# A minibinder against an Enterococcus ArpU family regulator

The binder covered a mostly helical, lysine-rich surface, with a few exposed hydrophobic side chains, on the ArpU family phage packaging/lysis transcriptional regulator from Enterococcus. All structures and outcomes here were model predictions, untested by experiment.

Target sequence: MIELLNEIDKKASRKNAKKVLNKYRVLEKIAGRKITLQGVEISDMPKGQASHDTLENQIIKRIDAENECLNILEAIDQLADRERKTLKLAFISSNPCTTLQMAYELQYSERSIERIKSNALIQFAYAYKNGELLVWR

Starting minibinder, 88 residues: SIDTFLFDVQGLILELEFDEDTGDMKLTLLGVEIPKIPTEEQIEEFADEIGEQFRNIKKDIDEEVSEEVIERVKEAIIEEVKEKLLNQ

Predicted complex (target, then binder):
Amino acid sequence: MIELLNEIDKKASRKNAKKVLNKYRVLEKIAGRKITLQGVEISDMPKGQASHDTLENQIIKRIDAENECLNILEAIDQLADRERKTLKLAFISSNPCTTLQMAYELQYSERSIERIKSNALIQFAYAYKNGELLVWR
Amino acid sequence: SIDTFLFDVQGLILELEFDEDTGDMKLTLLGVEIPKIPTEEQIEEFADEIGEQFRNIKKDIDEEVSEEVIERVKEAIIEEVKEKLLNQ
């Protein structure tokens, strides 16, 4: 076994996972068509070249947000059942769940939810974009 | 390195780019869901809410944030939103 050369910094890796997961709900709104992206409809300036470039940039931002949402969901779907459900409730569902609410919904103790979430964040860090979130010792 | 944070307060979608090494920041209003133009008082309330959301995010990732940084974020929000929505 050669694991000693490839140990991760779990605390830093979980932090990176949280940073990505905490963006999901806003990314979903950006990718959706219900918001008016800034720079298209509020300017009093001439809309020639500047308006065209601004619209193209906003289309790119929507596509990038959609792709990032898909990357996040794809990584979550690779996790084991309880870890996947826990991350979905914490970061993906329409309303975020507290630890107490997750414990009730999933039928675990709060301590178990904290342990499951901690492990789920590590597994997410491994799964997301081929391990891009991992920090190595 | 540059961290990016996303906020949604009352339909205002904002992005904060924060350089942890230099303390430099850039705040951008990405979009709006609100059909009405907010008052200046409402913009200050939005800035306060985002300041608290940013504090909570930093706490969640076990990072400390000074009150000076929180106030700079609030000021950047007020300035960006006024510029983009009130044409000031």

In the starting complex, the binder's first two strands laid Leu6 and Ile13 against the target helix bearing Val26, Leu27 and Ile30. Binder Asp3, Asp8, Glu20, Glu33 and Glu63 formed salt bridges with target lysines, while binder Asp60 and Ile61 met the target between Lys15 and Asn22. Each variant was made by mutating the baseline, meaning the best binder up to that point.

## I13L/G31A

Binder Ile13, on the second strand, rested on target Ile30, while loop residue Gly31 grazed target Thr36, Leu37 and Gln38. The I13L/G31A variant was predicted to bind on par with the baseline and was not kept.

Leu13 touched target Lys29 as well as Ile30, and Ala31 made no lasting contact. Leucine probably did much the same hydrophobic job as its isomer.

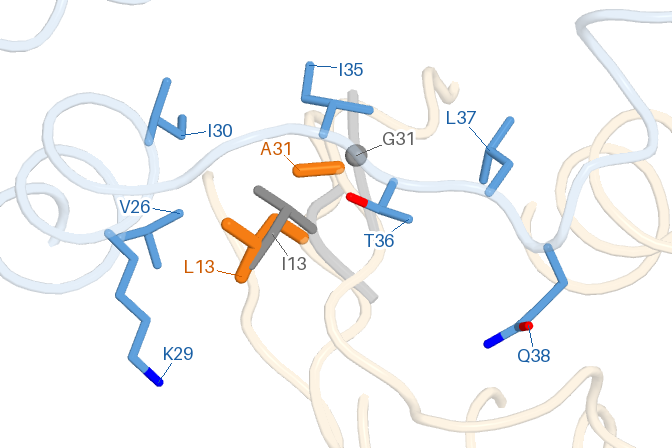
I13L/G31A, with old side chains in gray, new ones in orange and target residues, including Lys29, Ile30 and Thr36, in blue. In every panel, a dashed line is a polar contact in that particular model; the text goes by what most predictions agree on, which may be fewer bonds.

## D3P

Binder Asp3, on the first strand, formed a salt bridge with target Lys19. D3P lowered the binder's predicted affinity, so Asp3 stayed.

Pro3 had no stable contact, although binder Thr4 gained a hydrogen bond to target Lys23 and binder Ile13 reached target Ile35. Losing the charge pair likely outweighed these gains, and proline, which lacks a backbone amide hydrogen, may also have suited the strand poorly.

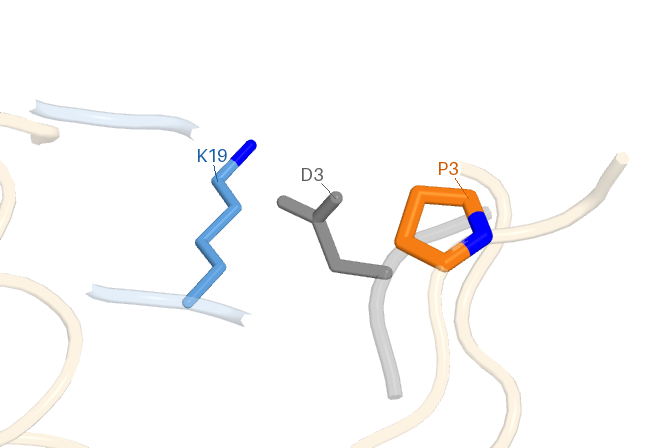
D3P beside target Lys19.

## L6Y/K84N

Binder Leu6, on the first strand, sat against target Lys23, Val26 and Leu27. Lys84, on the binder's second helix, brushed target Gln38 and Ile42. Binding was modelled for L6Y/K84N, which hurt it, and the pair was dropped.

Tyr6 kept leucine's partners and added target Ile30, Asn84 only skimmed target Gln38, and binder Glu15 gained a salt bridge to target Lys61. A bulky ring with a polar tip may have fitted the aliphatic patch poorly despite its reach, but neither mutation was tried alone.

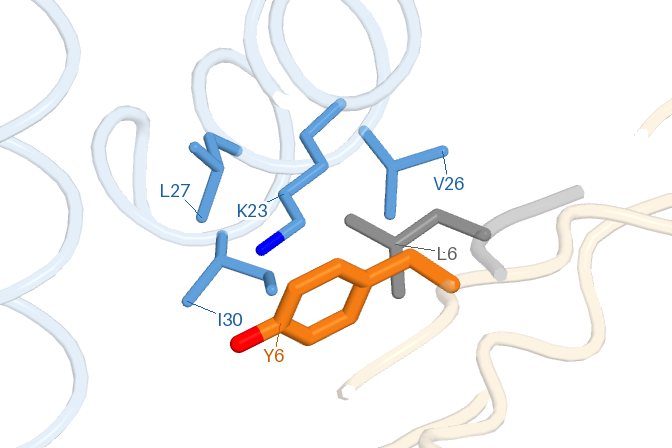
L6Y among target Lys23, Val26, Leu27 and Ile30.

## I2T/I37P

Binder Ile2, on the first strand, and Ile37, in a loop, both lacked consistent target contacts. Computed against the baseline, I2T/I37P came out positive for binding and became the new baseline.

Thr2 remained off the interface, while Pro37 leaned on target Ile42. Proline may have stiffened the loop, and threonine is a polar residue well suited to strands, but their contributions could not be separated.

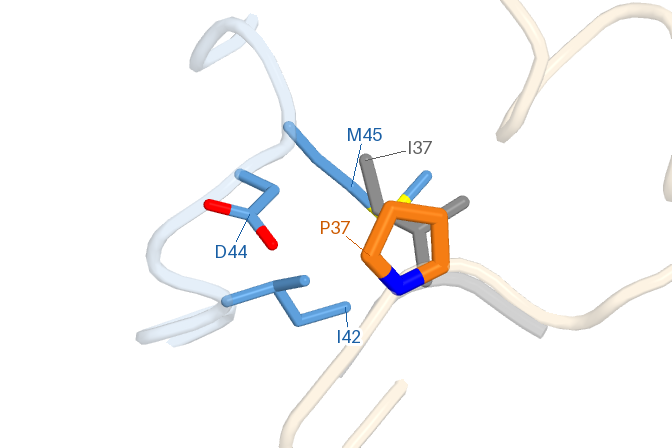
I37P near target Ile42, Asp44 and Met45, with the old binder laid onto the new pose.

## Q10R/I61L

Binder Gln10, in a loop, had no regular partner, whereas Ile61, on the binder's first helix, lay across target Lys15, Lys18 and Lys19. In the Q10R/I61L variant, the modelled association was about as strong as in the baseline, which was retained.

Arg10 found no partner either, and Leu61 covered the same lysines, suggesting that either isomer could sit on their hydrocarbon stems. Binder Thr4, Pro37 and Asp60 lost their respective contacts with target Lys23, Ile42 and Asn22 at no evident net cost.

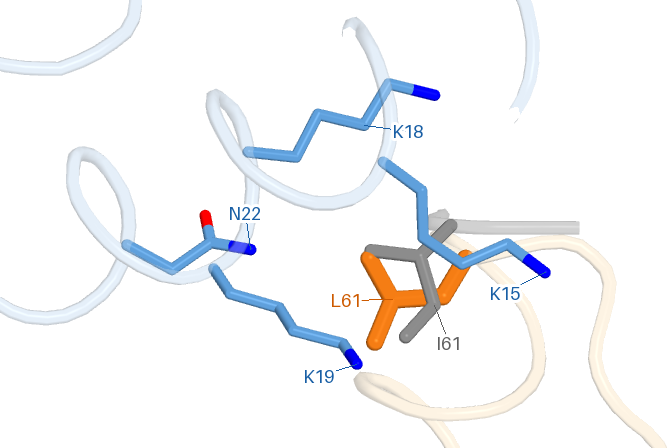
I61L with target Lys15, Lys18, Lys19 and Asn22.

## L86N

Binder Leu86, near the end of the second helix, did not engage the target. The L86N variant was expected to bind about as well as the baseline, so the baseline stood.

Asn86 also stayed clear of the target, which probably explained the tolerance for a polar side chain. Binder Pro37 again parted from target Ile42, suggesting that this contact mattered little.

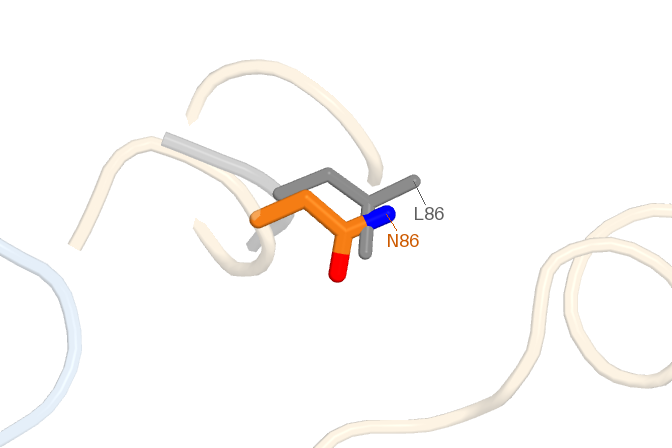
L86N, with no target residue close enough to draw.

## V32I/P37K

Both binder residues lay in loops near target Ile42, Val32 touching it lightly and Pro37 resting against it. V32I/P37K reduced the computed affinity and was discarded.

Ile32 made a backbone-to-backbone hydrogen bond with target Thr36, Lys37 held no contact, and binder Glu33 gained a salt bridge to target Lys29. The new bonds did not explain the decline. The larger side chain at 32 or the loss of proline's rigidity might have been responsible.

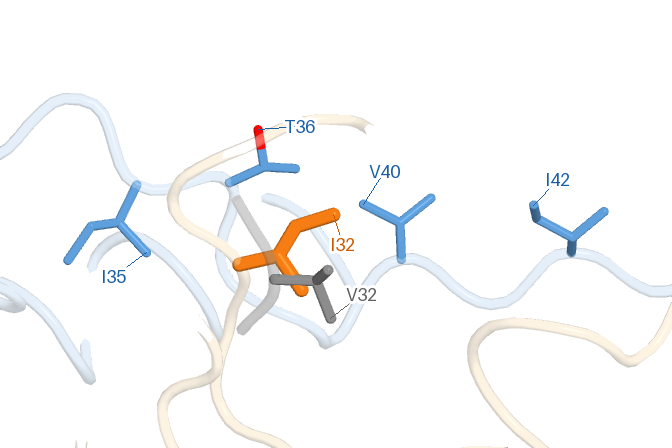
V32I near target Ile35, Thr36, Val40 and Ile42.

## F7W/E33W

Binder Phe7, on the first strand, grazed target Val26, while loop residue Glu33 lay against target Arg33 and formed a salt bridge with it. Binding was evaluated for F7W/E33W, which hurt it severely in the prediction, and neither mutation was kept.

The binder could not be placed reliably, leaving no new contacts to interpret. Plausible causes included the bulk of two tryptophans and the removal of an acid facing a basic surface.

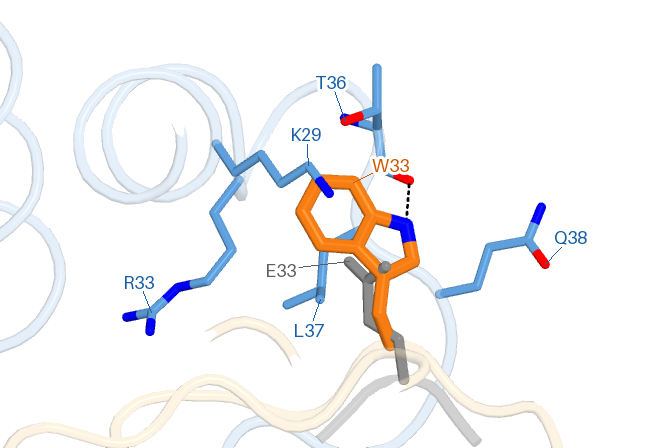
E33W with target residues including Lys29, Arg33 and Thr36.

## I77F

Binder Ile77, on the second helix, made no sustained contact with the target. Computed against the baseline, I77F was favorable for binding, and it joined I2T/I37P in the baseline.

Phe77 did not engage the target either, and binder Pro37 lost its contact with target Ile42, so the contacts offered no explanation. The larger ring may have filled the binder's core better and steadied its binding face.

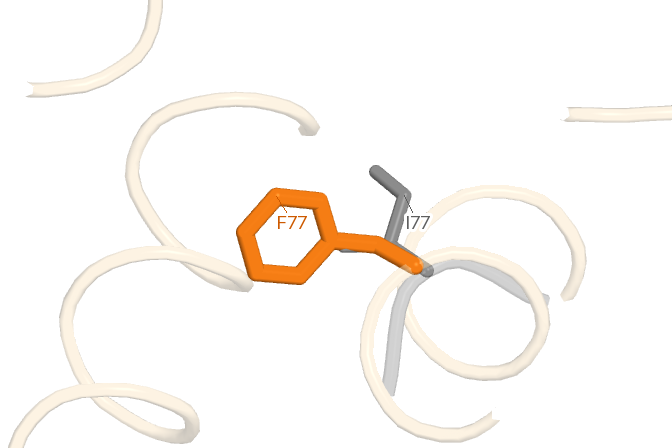
I77F, with no target residue within drawing range.

## L29D/L30Y

Binder Leu29, on the third strand, had no stable partner in this baseline, while Leu30, in the following loop, pressed on target Lys61. In the L29D/L30Y variant, the predicted hold on the target was far weaker than in the baseline, and the pair was rejected.

Asp29 scarcely reached target Lys61, and Tyr30 lay on target Ile30 and Lys61. The binder shifted, its Thr4 gaining a hydrogen bond to target Lys23 and its Gly11 and Ile13 meeting target Arg33. Aspartate may have destabilized the strand, or tyrosine may have been too large for its site.

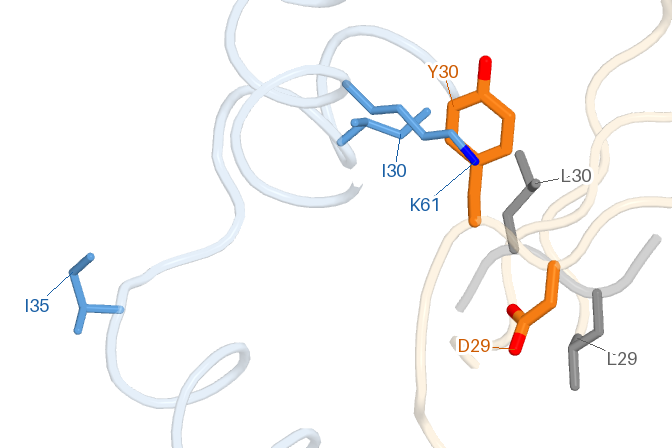
L29D/L30Y near target Ile30, Ile35 and Lys61.

## E83K/L86N

Binder Glu83 and Leu86 sat on the second helix, both off the interface. The E83K/L86N variant was predicted to bind more strongly than the baseline, and both mutations were carried forward.

Neither new residue engaged the target, but the pose changed: binder Ile13 gained packing against target Val26 and Arg33, and binder Glu15 paired with target Lys61. The benefit was presumably indirect. L86N alone had been neutral, which pointed toward E83K or the combination, although that comparison predated Phe77.

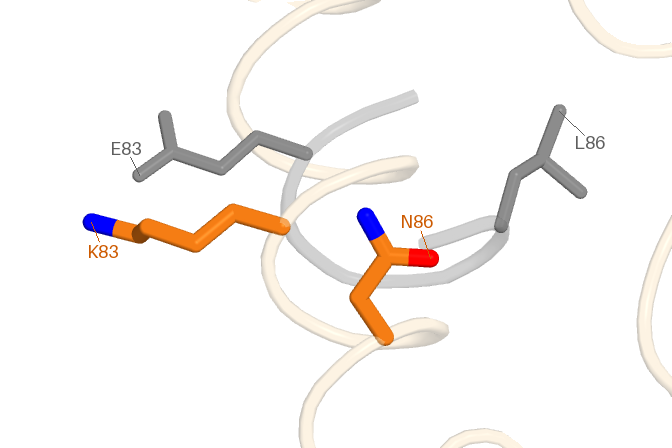
E83K/L86N, with no target residue near enough to show.

## L6S/L30K

Binder Leu6 now nestled against target Lys23, Val26, Leu27 and Ile30. Binder Leu30 touched target Ile30 and Lys61 and made a backbone hydrogen bond to target Arg33. L6S/L30K sharply lowered the modelled affinity, so both leucines stayed.

No dependable binding arrangement emerged. Serine was probably too small and polar to cover the hydrophobic patch, and lysine would have brought positive charge close to target Arg33 and Lys61. Either change could have dominated.

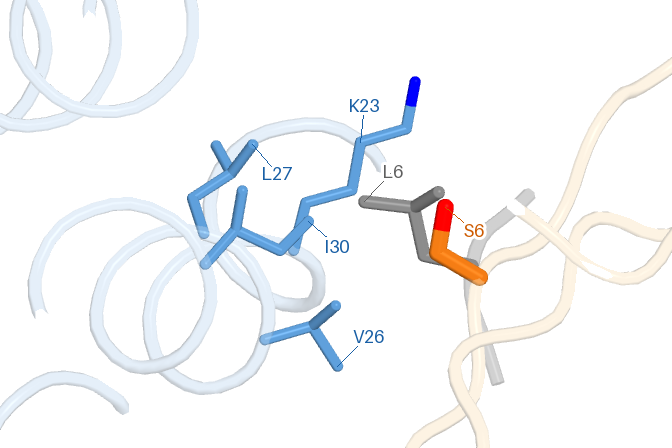
L6S with target Lys23, Val26, Leu27 and Ile30.

## A76L/E79K

Binder Ala76 and Glu79, on the second helix, had no persistent target contacts. Binding was modelled for A76L/E79K, which neither helped nor hurt appreciably, and the baseline was unchanged.

Leu76 and Lys79 also remained off the interface, although binder Leu30 lost its backbone hydrogen bond to target Arg33. Adding bulk and positive charge to this helix was apparently no general route to improvement.

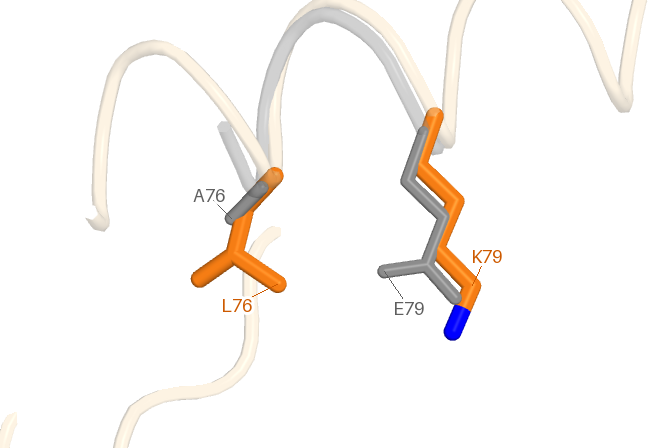
A76L/E79K, with no target residue close enough to appear.

## V32I

In this baseline, binder loop residue Val32 made only glancing contact with target Leu55 and Gln58. Computed against the baseline, V32I alone was negative for binding and was not adopted.

Ile32 formed a backbone-to-backbone hydrogen bond with target Thr36 and rested on target Gln38. The binder moved, and its Glu33 paired with target Lys29, but its Leu6 left target Ile30 and its Ile13 left target Val26 and Arg33. As perhaps in V32I/P37K, the extra carbon seemed to favor a less useful loop placement, here at the expense of central packing.

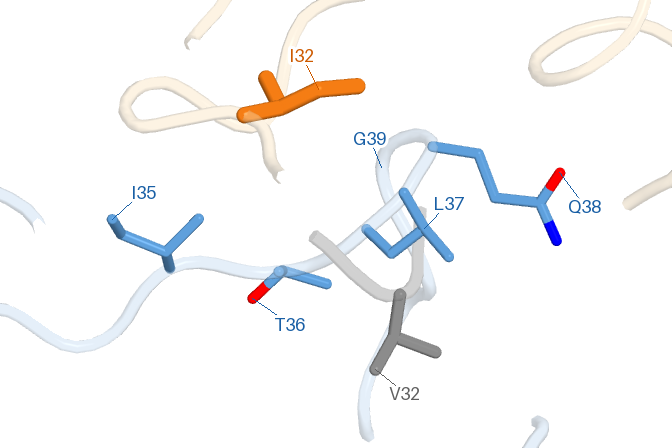
V32I beside target Ile35 through Gly39, with the old binder laid onto the new pose.

## L6F/F7Y

On the binder's first strand, Leu6 covered target Lys23, Val26, Leu27 and Ile30, and Phe7 brushed target Val26. In the L6F/F7Y variant, the predicted association was much weaker than in the baseline, and the pair was set aside.

Phe6 and Tyr7 kept those partners, but the pose shifted. Binder Thr4 lost its backbone hydrogen bond to target Lys23, and binder Ile13 came away from target Val26 and Arg33. A ring at position 6 may have seated the strand poorly, consistent with L6Y/K84N, though both variants carried a second mutation.

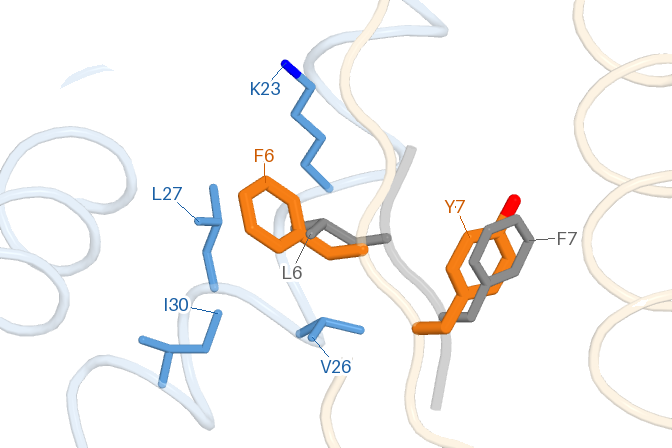
L6F/F7Y facing target Lys23, Val26, Leu27 and Ile30.

## T39S/F77A

Neither binder Thr39, in a loop, nor Phe77, on its second helix, held a target contact. The T39S/F77A variant was expected to bind far more weakly than the baseline and was dropped.

Ser39 and Ala77 were likewise off the interface, yet binder Leu6 and Leu30 both lost target Ile30, and binder Gly31 lost a backbone hydrogen bond to target Gln58. Together with I77F, this suggested that bulk at 77 supported the binding face from within, although T39S could have contributed.

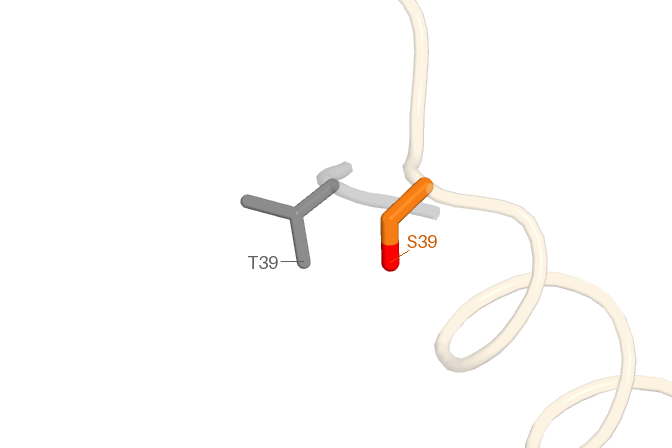
T39S, with no target residue near enough to draw.

## F7M/D60T

Binder Phe7 skimmed target Val26. Asp60, on the binder's first helix, made a backbone hydrogen bond to target Lys18 and a hydrogen bond to target Asn22. F7M/D60T lowered the predicted affinity and was not kept.

Met7 and Thr60 preserved those contacts, but the binder shifted. Its Leu6 and Leu30 slipped off target Ile30, and Leu30 lost its backbone bond to target Arg33. Removing a negative charge near the target's lysines, or an aromatic ring that braced the binder's fold, might have accounted for the decline.

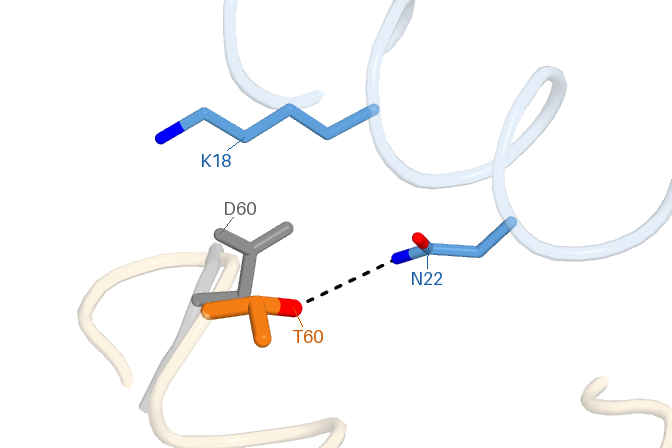
D60T beside target Lys18 and Asn22.

## The final design

The best design was the E83K/L86N variant, which carried I2T/I37P/I77F/E83K/L86N in all. It was predicted to bind far better than the starting design, with a confidently modelled interface.

Final sequence: STDTFLFDVQGLILELEFDEDTGDMKLTLLGVEIPKPPTEEQIEEFADEIGEQFRNIKKDIDEEVSEEVIERVKEAFIEEVKKKLNNQ

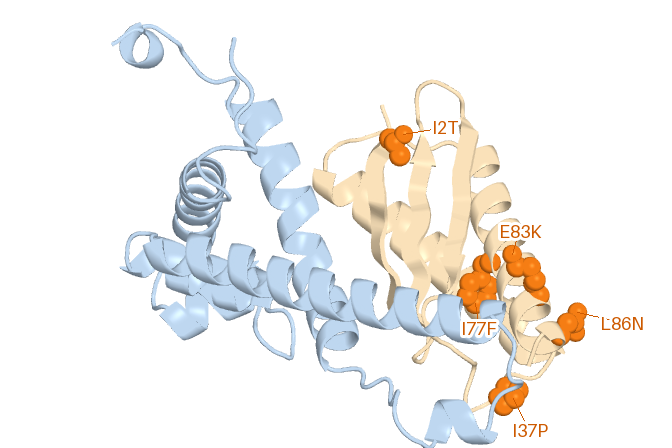
The whole final complex, with the target in pale blue, the binder in pale orange and side chains that differ from the start as orange spheres.

## What this target wanted from a binder

The predictions favored medium-sized aliphatic side chains at binder positions 6, 13 and 30, together covering target Val26, Leu27 and Ile30, and another at 61 against the stems of target Lys15 and Lys19. Leucine appeared to serve as well as isoleucine at 13 and 61.

Around this center they favored acids: binder Asp3 paired with target Lys19, Asp8 with target Lys29, Glu15 with target Lys61, and Glu63 with target Lys15 and Lys19. Binder Asp60 bonded to target Lys18 and Asn22, and backbone hydrogen bonds at binder Thr4, Gly11, Leu30 and Gly31 completed the interface. None of the retained mutations held a target contact in the final complex, so support from the fold, such as a large hydrophobic residue at 77, seemed to matter too.

The predictions disfavored proline at binder position 3 and isoleucine at 32. On the less certain evidence of paired mutations, they also disfavored aromatic or polar replacements for binder Leu6 and Leu30, replacing its Phe7, removing its acids at 33 and 60, and shrinking its Phe77.